A phenylalanine on a helix of the target, a DUF4148 domain-containing protein from Nostocales, sat amid the mostly helical site studied here, with a valine, a proline and another phenylalanine nearby. The binder was a 72-residue minibinder. All structures were computed rather than measured, so every effect on binding is a prediction.

Target sequence: MKTIYILPLVLAPVFLNPKIASAGEIYHRESSQQQRIFDGVREGQITPYQFHHLENREAAVNARRIHDLRRNGGFLTSQEQRHLNHDLNKISHEIHRSRENGRIY

Starting binder: MSEKQKKFLKGLIEIKALVKEEHKKYSDEEIDERARKILEEIGIDEKDIESLMKLVKFLRENYRAKLEEKKQ

Co-folded model of the target and the binder:
């Protein structure tokens, strides 16, 4: 039975260092937003022009996350996490607006 | 959905699958070349190919980061 592998391995690192847990949260948000962008394209709500803009912004956030993690040896500072989350919030609003505008028409 | 939008969506689906299947077996350059070829064969405009190739690079970088994280 592999249930023990799932629970201890997933939870232990994040509880030992909150900054490692926050880095995983940023990655999770990026992945979720990529799915929302994909869904918008699939549903005809996001045009190729909007896709290009959104993907550029996602790539910039991801490049910043990787740079910050590399600089810090595997974690994000509180300031870095706030900055990345702020940018992700802006992208989230742009995804929502792009999909909403595509629905109106 | 317009024909342009349908081609774009087809390309998007195919490159996502390609990177998922091939990131362990092929170099970054090989993945990019194979992805671009697929997009060209679908008939996607060069400007749209450029945006989809940015996603290809994002995806392969993320898969590689997951592999390194797993080793550590």
């Amino acid at each position: 039975m592999k249930t023990i592998y799932i629970l201890p391995l997933v939870l232990a690192p994040v509880f030992l260092n909150p900054k490692i847990a926050s880095a995983g949260e940023i990655y999770h948000r990026e992945s979720s937003q990529q799915q929302r962008i994909f869904d918008g394209v699939r549903e005809g709500q996001i045009t190729p022009y909007q896709f290009h803009h959104l993907e550029n912004r996602e790539a910039a956030v991801n490049a910043r996350r990787i740079h910050d993690l590399r600089r810090n040896g595997g974690f994000l500072t509180s300031q870095e996490q706030r900055h990345l989350n702020h940018d992700l919030n802006k992208i989230s609003h742009e995804i929502h607006r792009s999909r909403e505008n595509g629905r109106i028409y | 959905m317009s024909e342009k939008q349908k081609k774009f969506l087809k390309g998007l689906i195919e490159i996502k699958a390609l990177v998922k299947e091939e990131h362990k077996k092929y170099s970054d350059e090989e993945i990019d070349e194979r992805a671009r070829k697929i997009l060209e064969e679908i008939g996607i405009d060069e400007k749209d190919i450029e945006s989809l190739m940015k996603l290809v690079k994002f995806l392969r970088e993320n898969y590689r980061a997951k592999l390194e994280e797993k080793k550590q």

At the start, the binder's first helix lay against target Phe38, Val41, Arg42, Pro48 and Phe51. Its third helix also met Phe51 and ran on toward target Asn56, Asn62 and Tyr27.

Trial 1 changed binder Met1 to Ala, Phe8 to Leu and Ile13 to Gln. Met1 had grazed target Val41, Arg42 and Gly44, Phe8 had rested on Val41, Pro48 and Phe51, and Ile13 on Phe38. Predicted binding deteriorated sharply, and no reliable complex emerged. Lost nonpolar surface was a plausible cause, though no single mutation could be blamed.

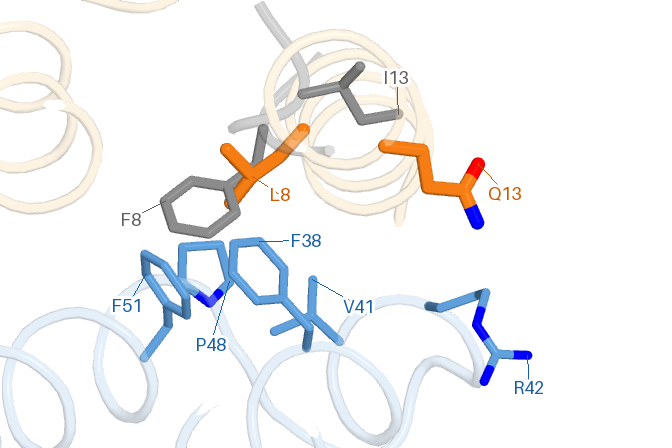
Phe8 to Leu and Ile13 to Gln near target Phe38, Val41 and Phe51, with old side chains gray, new ones orange and target residues blue. The close-ups each come from a single predicted structure, whose polar contacts are dashed; the description keeps to bonds found in a majority of the models.

Trial 2 changed binder Leu9 to Trp, Leu52 to Tyr and Leu55 to Arg. Leu9 had contacted target Arg42, and the other two Phe51. The calculation estimated greatly diminished binding and could not place the binder with confidence. Added bulk, or a charge beside the Phe51 ring, may have disrupted the fit.

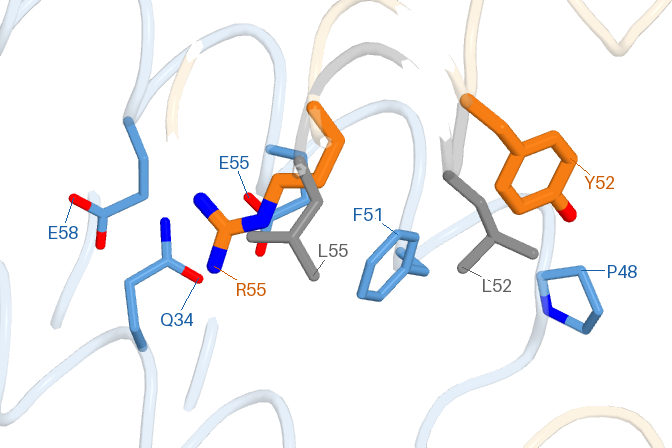
Leu55 to Arg and Leu52 to Tyr near target Phe51 and Glu55, with the variant laid onto the earlier design's pose.

Trial 3 changed binder Leu12 to Ala, at a position touching target Phe38, Val41 and Phe51. Predicted affinity went far down. Alanine reached only Phe38, suggesting that a methyl group left this hydrophobic pocket underfilled.

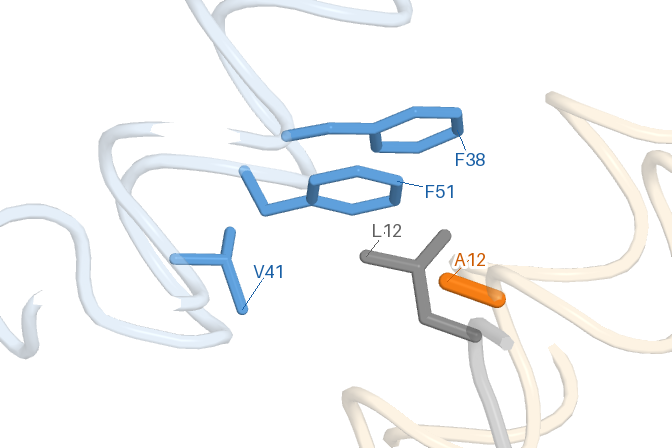
Leu12 to Ala beside target Phe38, Val41 and Phe51.

Trial 4 changed binder Leu52, which leaned on target Phe51, to Lys. The mutation was expected to weaken the complex severely, and no dependable arrangement was found. A charged amine was probably costly in this nonpolar setting.

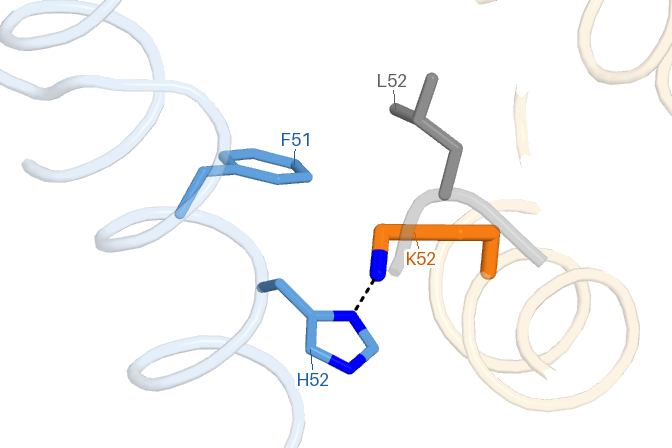
Leu52 to Lys beside target Phe51 and His52.

Trial 5 changed binder Leu12 to Val, again between target Phe38, Val41 and Phe51. This lowered predicted affinity steeply. Like alanine, valine kept only Phe38. Being hydrophobic was apparently insufficient without leucine's reach.

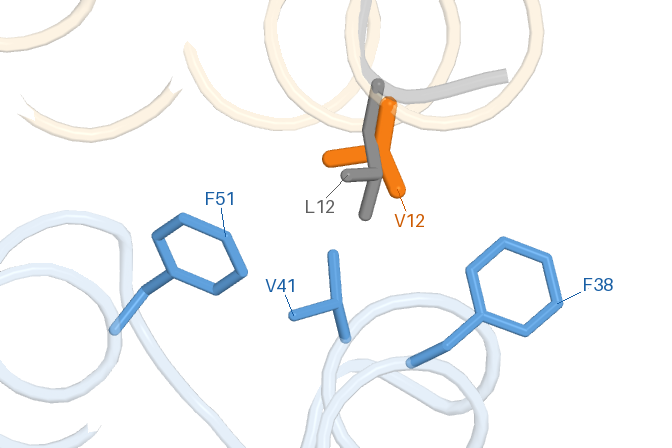
Leu12 to Val beside target Phe38, Val41 and Phe51.

Trial 6 changed binder Gln5 to Asn, Leu9 to Val and Leu55 to Lys. Gln5 had brushed target Gly44, Ile46, Thr47 and Pro48, while Leu9 had met Arg42 and Leu55 had met Phe51. Modelled binding fell far below that of the running best, with no credible placement. As in trial 2, a positive charge at binder position 55 was a suspect, but it was never tested alone.

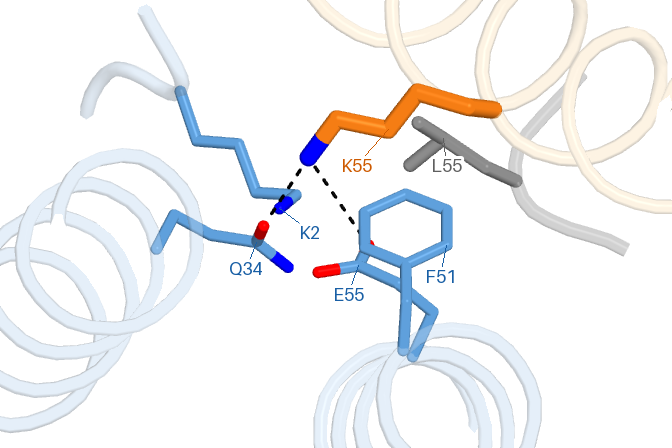
Leu55 to Lys near target Gln34, Phe51 and Glu55.

Trial 7 changed binder Lys16 to Leu, Lys47 to Asp and Lys54 to Pro. Lys16 had lain against target Phe38, Lys47 had no lasting contact, and Lys54 had hydrogen-bonded to Asn56. The prediction was much poorer binding, with the binder's position unresolved. Proline cannot make that side-chain bond and tends to break helices, so it was a likely contributor.

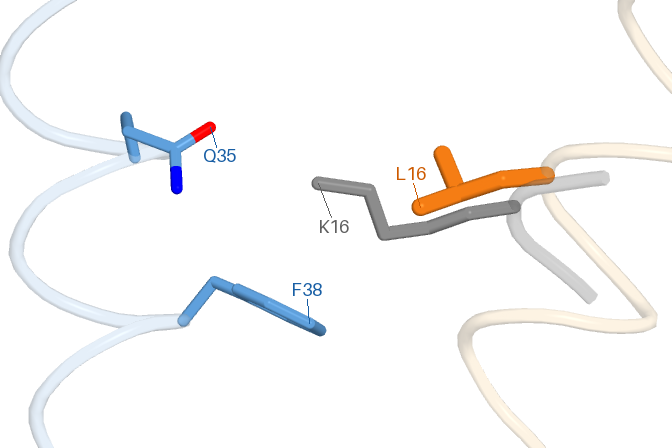
Lys16 to Leu near target Gln35 and Phe38, with the variant superimposed on the earlier design's pose.

Trial 8 changed binder Ala65, which had no steady contact with the target, to Phe. The calculation estimated that this boosted binding, and the variant became the running best. The ring settled against target Ile66, Leu69 and Arg70, probably covering nonpolar surface that alanine could not reach. Elsewhere, binder Ser51 gained a hydrogen bond to target His52, and binder Leu55 a contact with target Glu55.

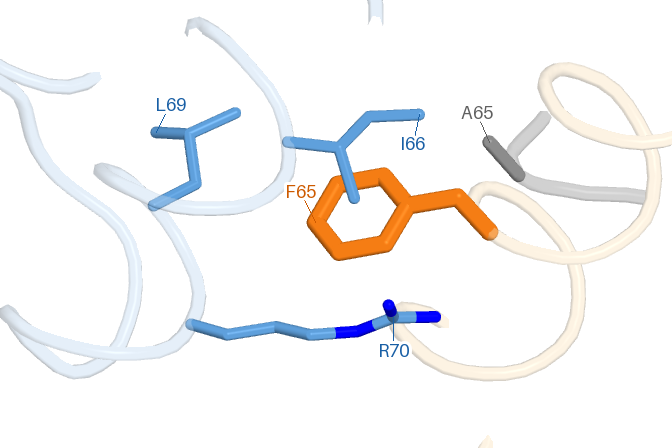
Ala65 to Phe beside target Ile66, Leu69 and Arg70.

Trial 9 changed binder Glu50, also without a persistent target contact, to His. Predicted affinity held about steady, and the mutation was not kept. The histidine only skimmed target His52, seemingly too peripheral to matter.

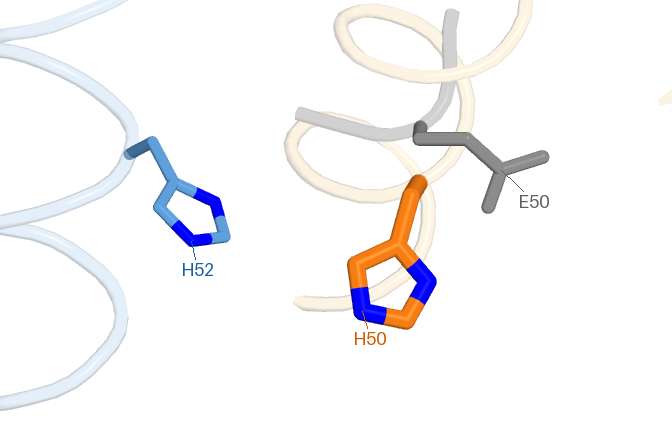
Glu50 to His near target His52.

Trial 10 changed binder Ser51 to Leu, Lys54 to Gln and Glu61 to Asp. Ser51 had sat against target Phe51 and His52, hydrogen-bonding to the latter. In the running best, Lys54 only grazed target His52 and Asn56, and Glu61 grazed Ile66. The trio was expected to weaken the complex greatly, and it yielded no trustworthy pose. Leucine may have crowded the space serine had occupied, although the other mutations could have contributed.

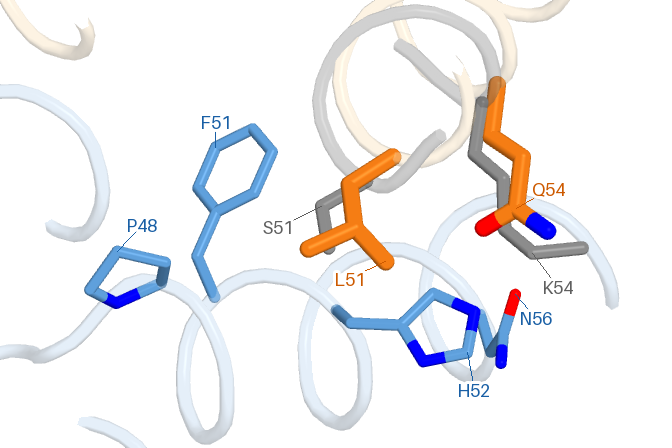
Ser51 to Leu and Lys54 to Gln near target Phe51, His52 and Asn56.

Trial 11 changed binder Glu69, which made no regular contact with the target, to Trp. This left predicted affinity essentially unchanged, and the running best stood. The ring lay on target Gly73 and Gly74, which lack side chains and perhaps offered little to bury.

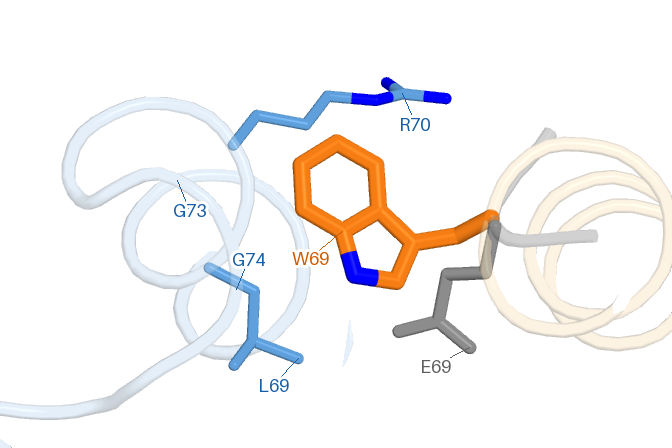
Glu69 to Trp near target Leu69, Arg70, Gly73 and Gly74.

Trial 12 changed binder Gln5 to Met, Leu52 to Val and Lys66 to Gln. Gln5 had skirted target Gly44, Ile46, Thr47 and Pro48, Leu52 had touched Phe51, and Lys66 had rested on Tyr27. Modelled binding improved over the running best, and all three mutations were carried forward. Met5 packed against Pro48, Gln66 hydrogen-bonded to Tyr27, and Val52 kept only a faint touch on Phe51. Either the nonpolar contact or the hydrogen bond could have explained the gain. Set beside trial 4, the result suggested that binder position 52 tolerated a smaller nonpolar residue better than a charge.

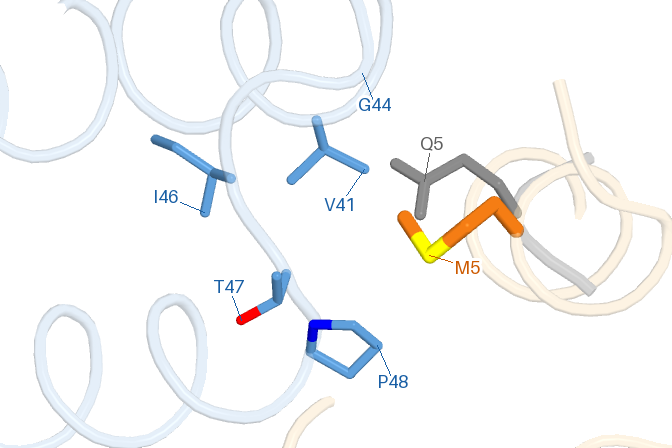
Gln5 to Met near target Val41, Ile46 and Pro48.

Trial 13 changed binder Asp48, which sat against target Pro48, to Gln. Predicted binding deteriorated heavily. Glutamine still met Pro48, but binder Lys54 lost the hydrogen bond to target Asn56 that it made in the running best. The local contacts did not explain so large a drop, though aspartate may have helped position the third helix.

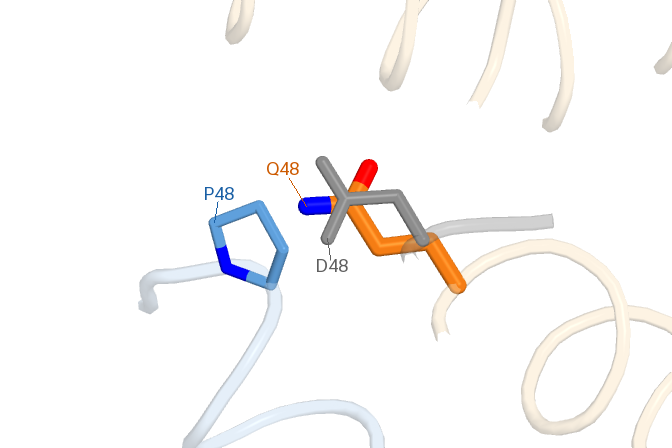
Asp48 to Gln beside target Pro48.

Trial 14 changed binder Ser51 to Gly, removing a side chain that touched and hydrogen-bonded to target His52. The calculation estimated stronger binding, making this the running best. Glycine lightly touched target Phe51, His52 and Glu55, and binder Lys54 gained contact with Glu55. The helices may have nestled closer, a reading consistent with the loss in trial 10, which put leucine here.

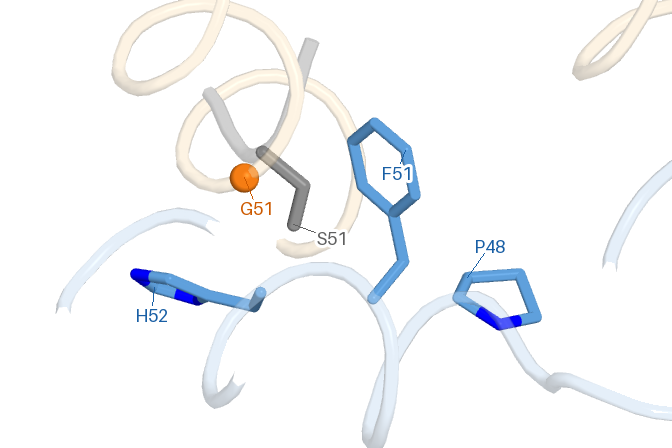
Ser51 to Gly near target Pro48, Phe51 and His52.

Trial 15 changed binder Leu12, still seated among target Phe38, Val41 and Phe51, to Ser. Predicted affinity plunged, and no convincing complex formed. Serine presumably left the pocket underfilled while adding a hydroxyl to nonpolar surroundings.

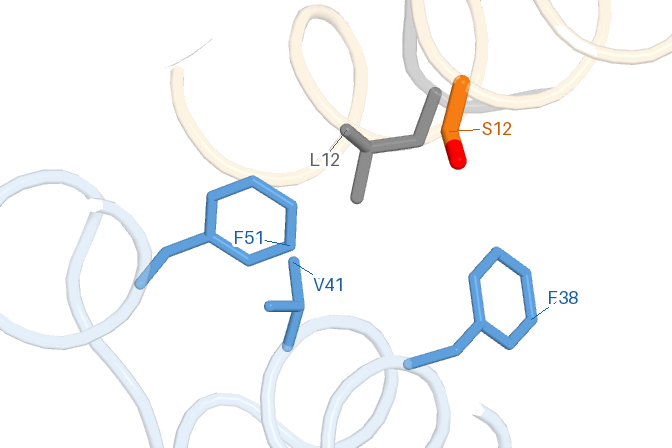
Leu12 to Ser beside target Phe38, Val41 and Phe51, with the variant overlaid on the earlier design's pose.

Trial 16 changed binder Leu9 to Met, Leu12 to Asp and Ile13 to Met. All had touched target Phe38, with Leu9 also meeting Arg42, and Leu12 meeting Val41 and Phe51. The complex was expected to be far weaker, and its geometry remained uncertain. Given the other results at binder position 12, a short, charged aspartate was the likeliest cause, though the methionines were not tested separately.

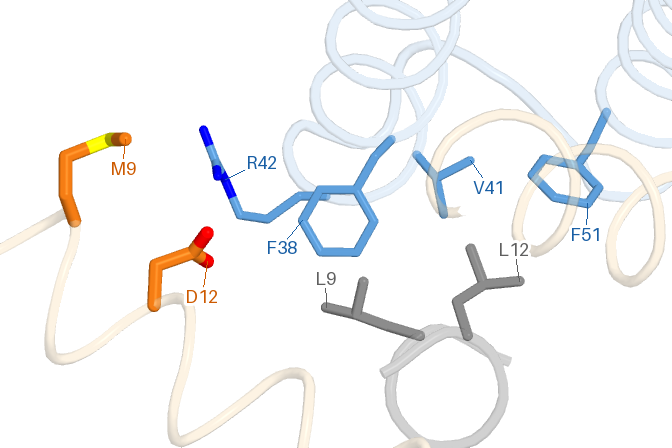
Leu12 to Asp and Leu9 to Met near target Phe38, Val41, Arg42 and Phe51, with the variant laid onto the earlier design's pose.

The best design overall came from trial 14 and carried Gln5 to Met, Ser51 to Gly, Leu52 to Val, Ala65 to Phe and Lys66 to Gln. It was predicted to bind far better than the starting design, with a confidently modelled interface.

Final binder: MSEKMKKFLKGLIEIKALVKEEHKKYSDEEIDERARKILEEIGIDEKDIEGVMKLVKFLRENYRFQLEEKKQ

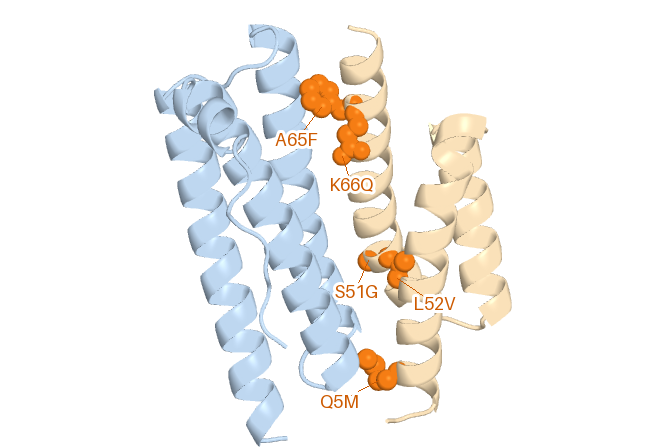
The whole final complex, with the target pale blue, the binder pale orange and side chains that differ from the start as orange spheres.

Taken together, the predictions favored a well-filled hydrophobic center over target Phe38, Val41, Pro48 and Phe51. Binder Leu12 was the clearest requirement, since Ala, Val and Ser each cost a great deal on their own. Binder Phe8, Leu9, Ile13 and Leu55 completed that center and seemed worth keeping, although they were only mutated in combinations. Along the third helix, the predictions favored Asp at binder position 48, Gly at 51, a nonpolar residue at 52, and Phe at 65 against target Ile66, Leu69 and Arg70.

Binder Met5 on target Pro48 and Gln66 on target Tyr27 were favored as part of a group. The final model also had binder Phe58 spanning target Glu30, Gln34, Glu58 and Asn62, with polar links from binder Lys54 to target Asn56, binder Asn62 to target Asn62 and Arg65, and binder Glu68 to target Arg70. The predictions argued against shortening Leu12 or placing charges beside target Phe51 and, less certainly, against bulk at binder position 51 or proline within the third helix. Rings added at binder positions 50 and 69 brought no predicted benefit.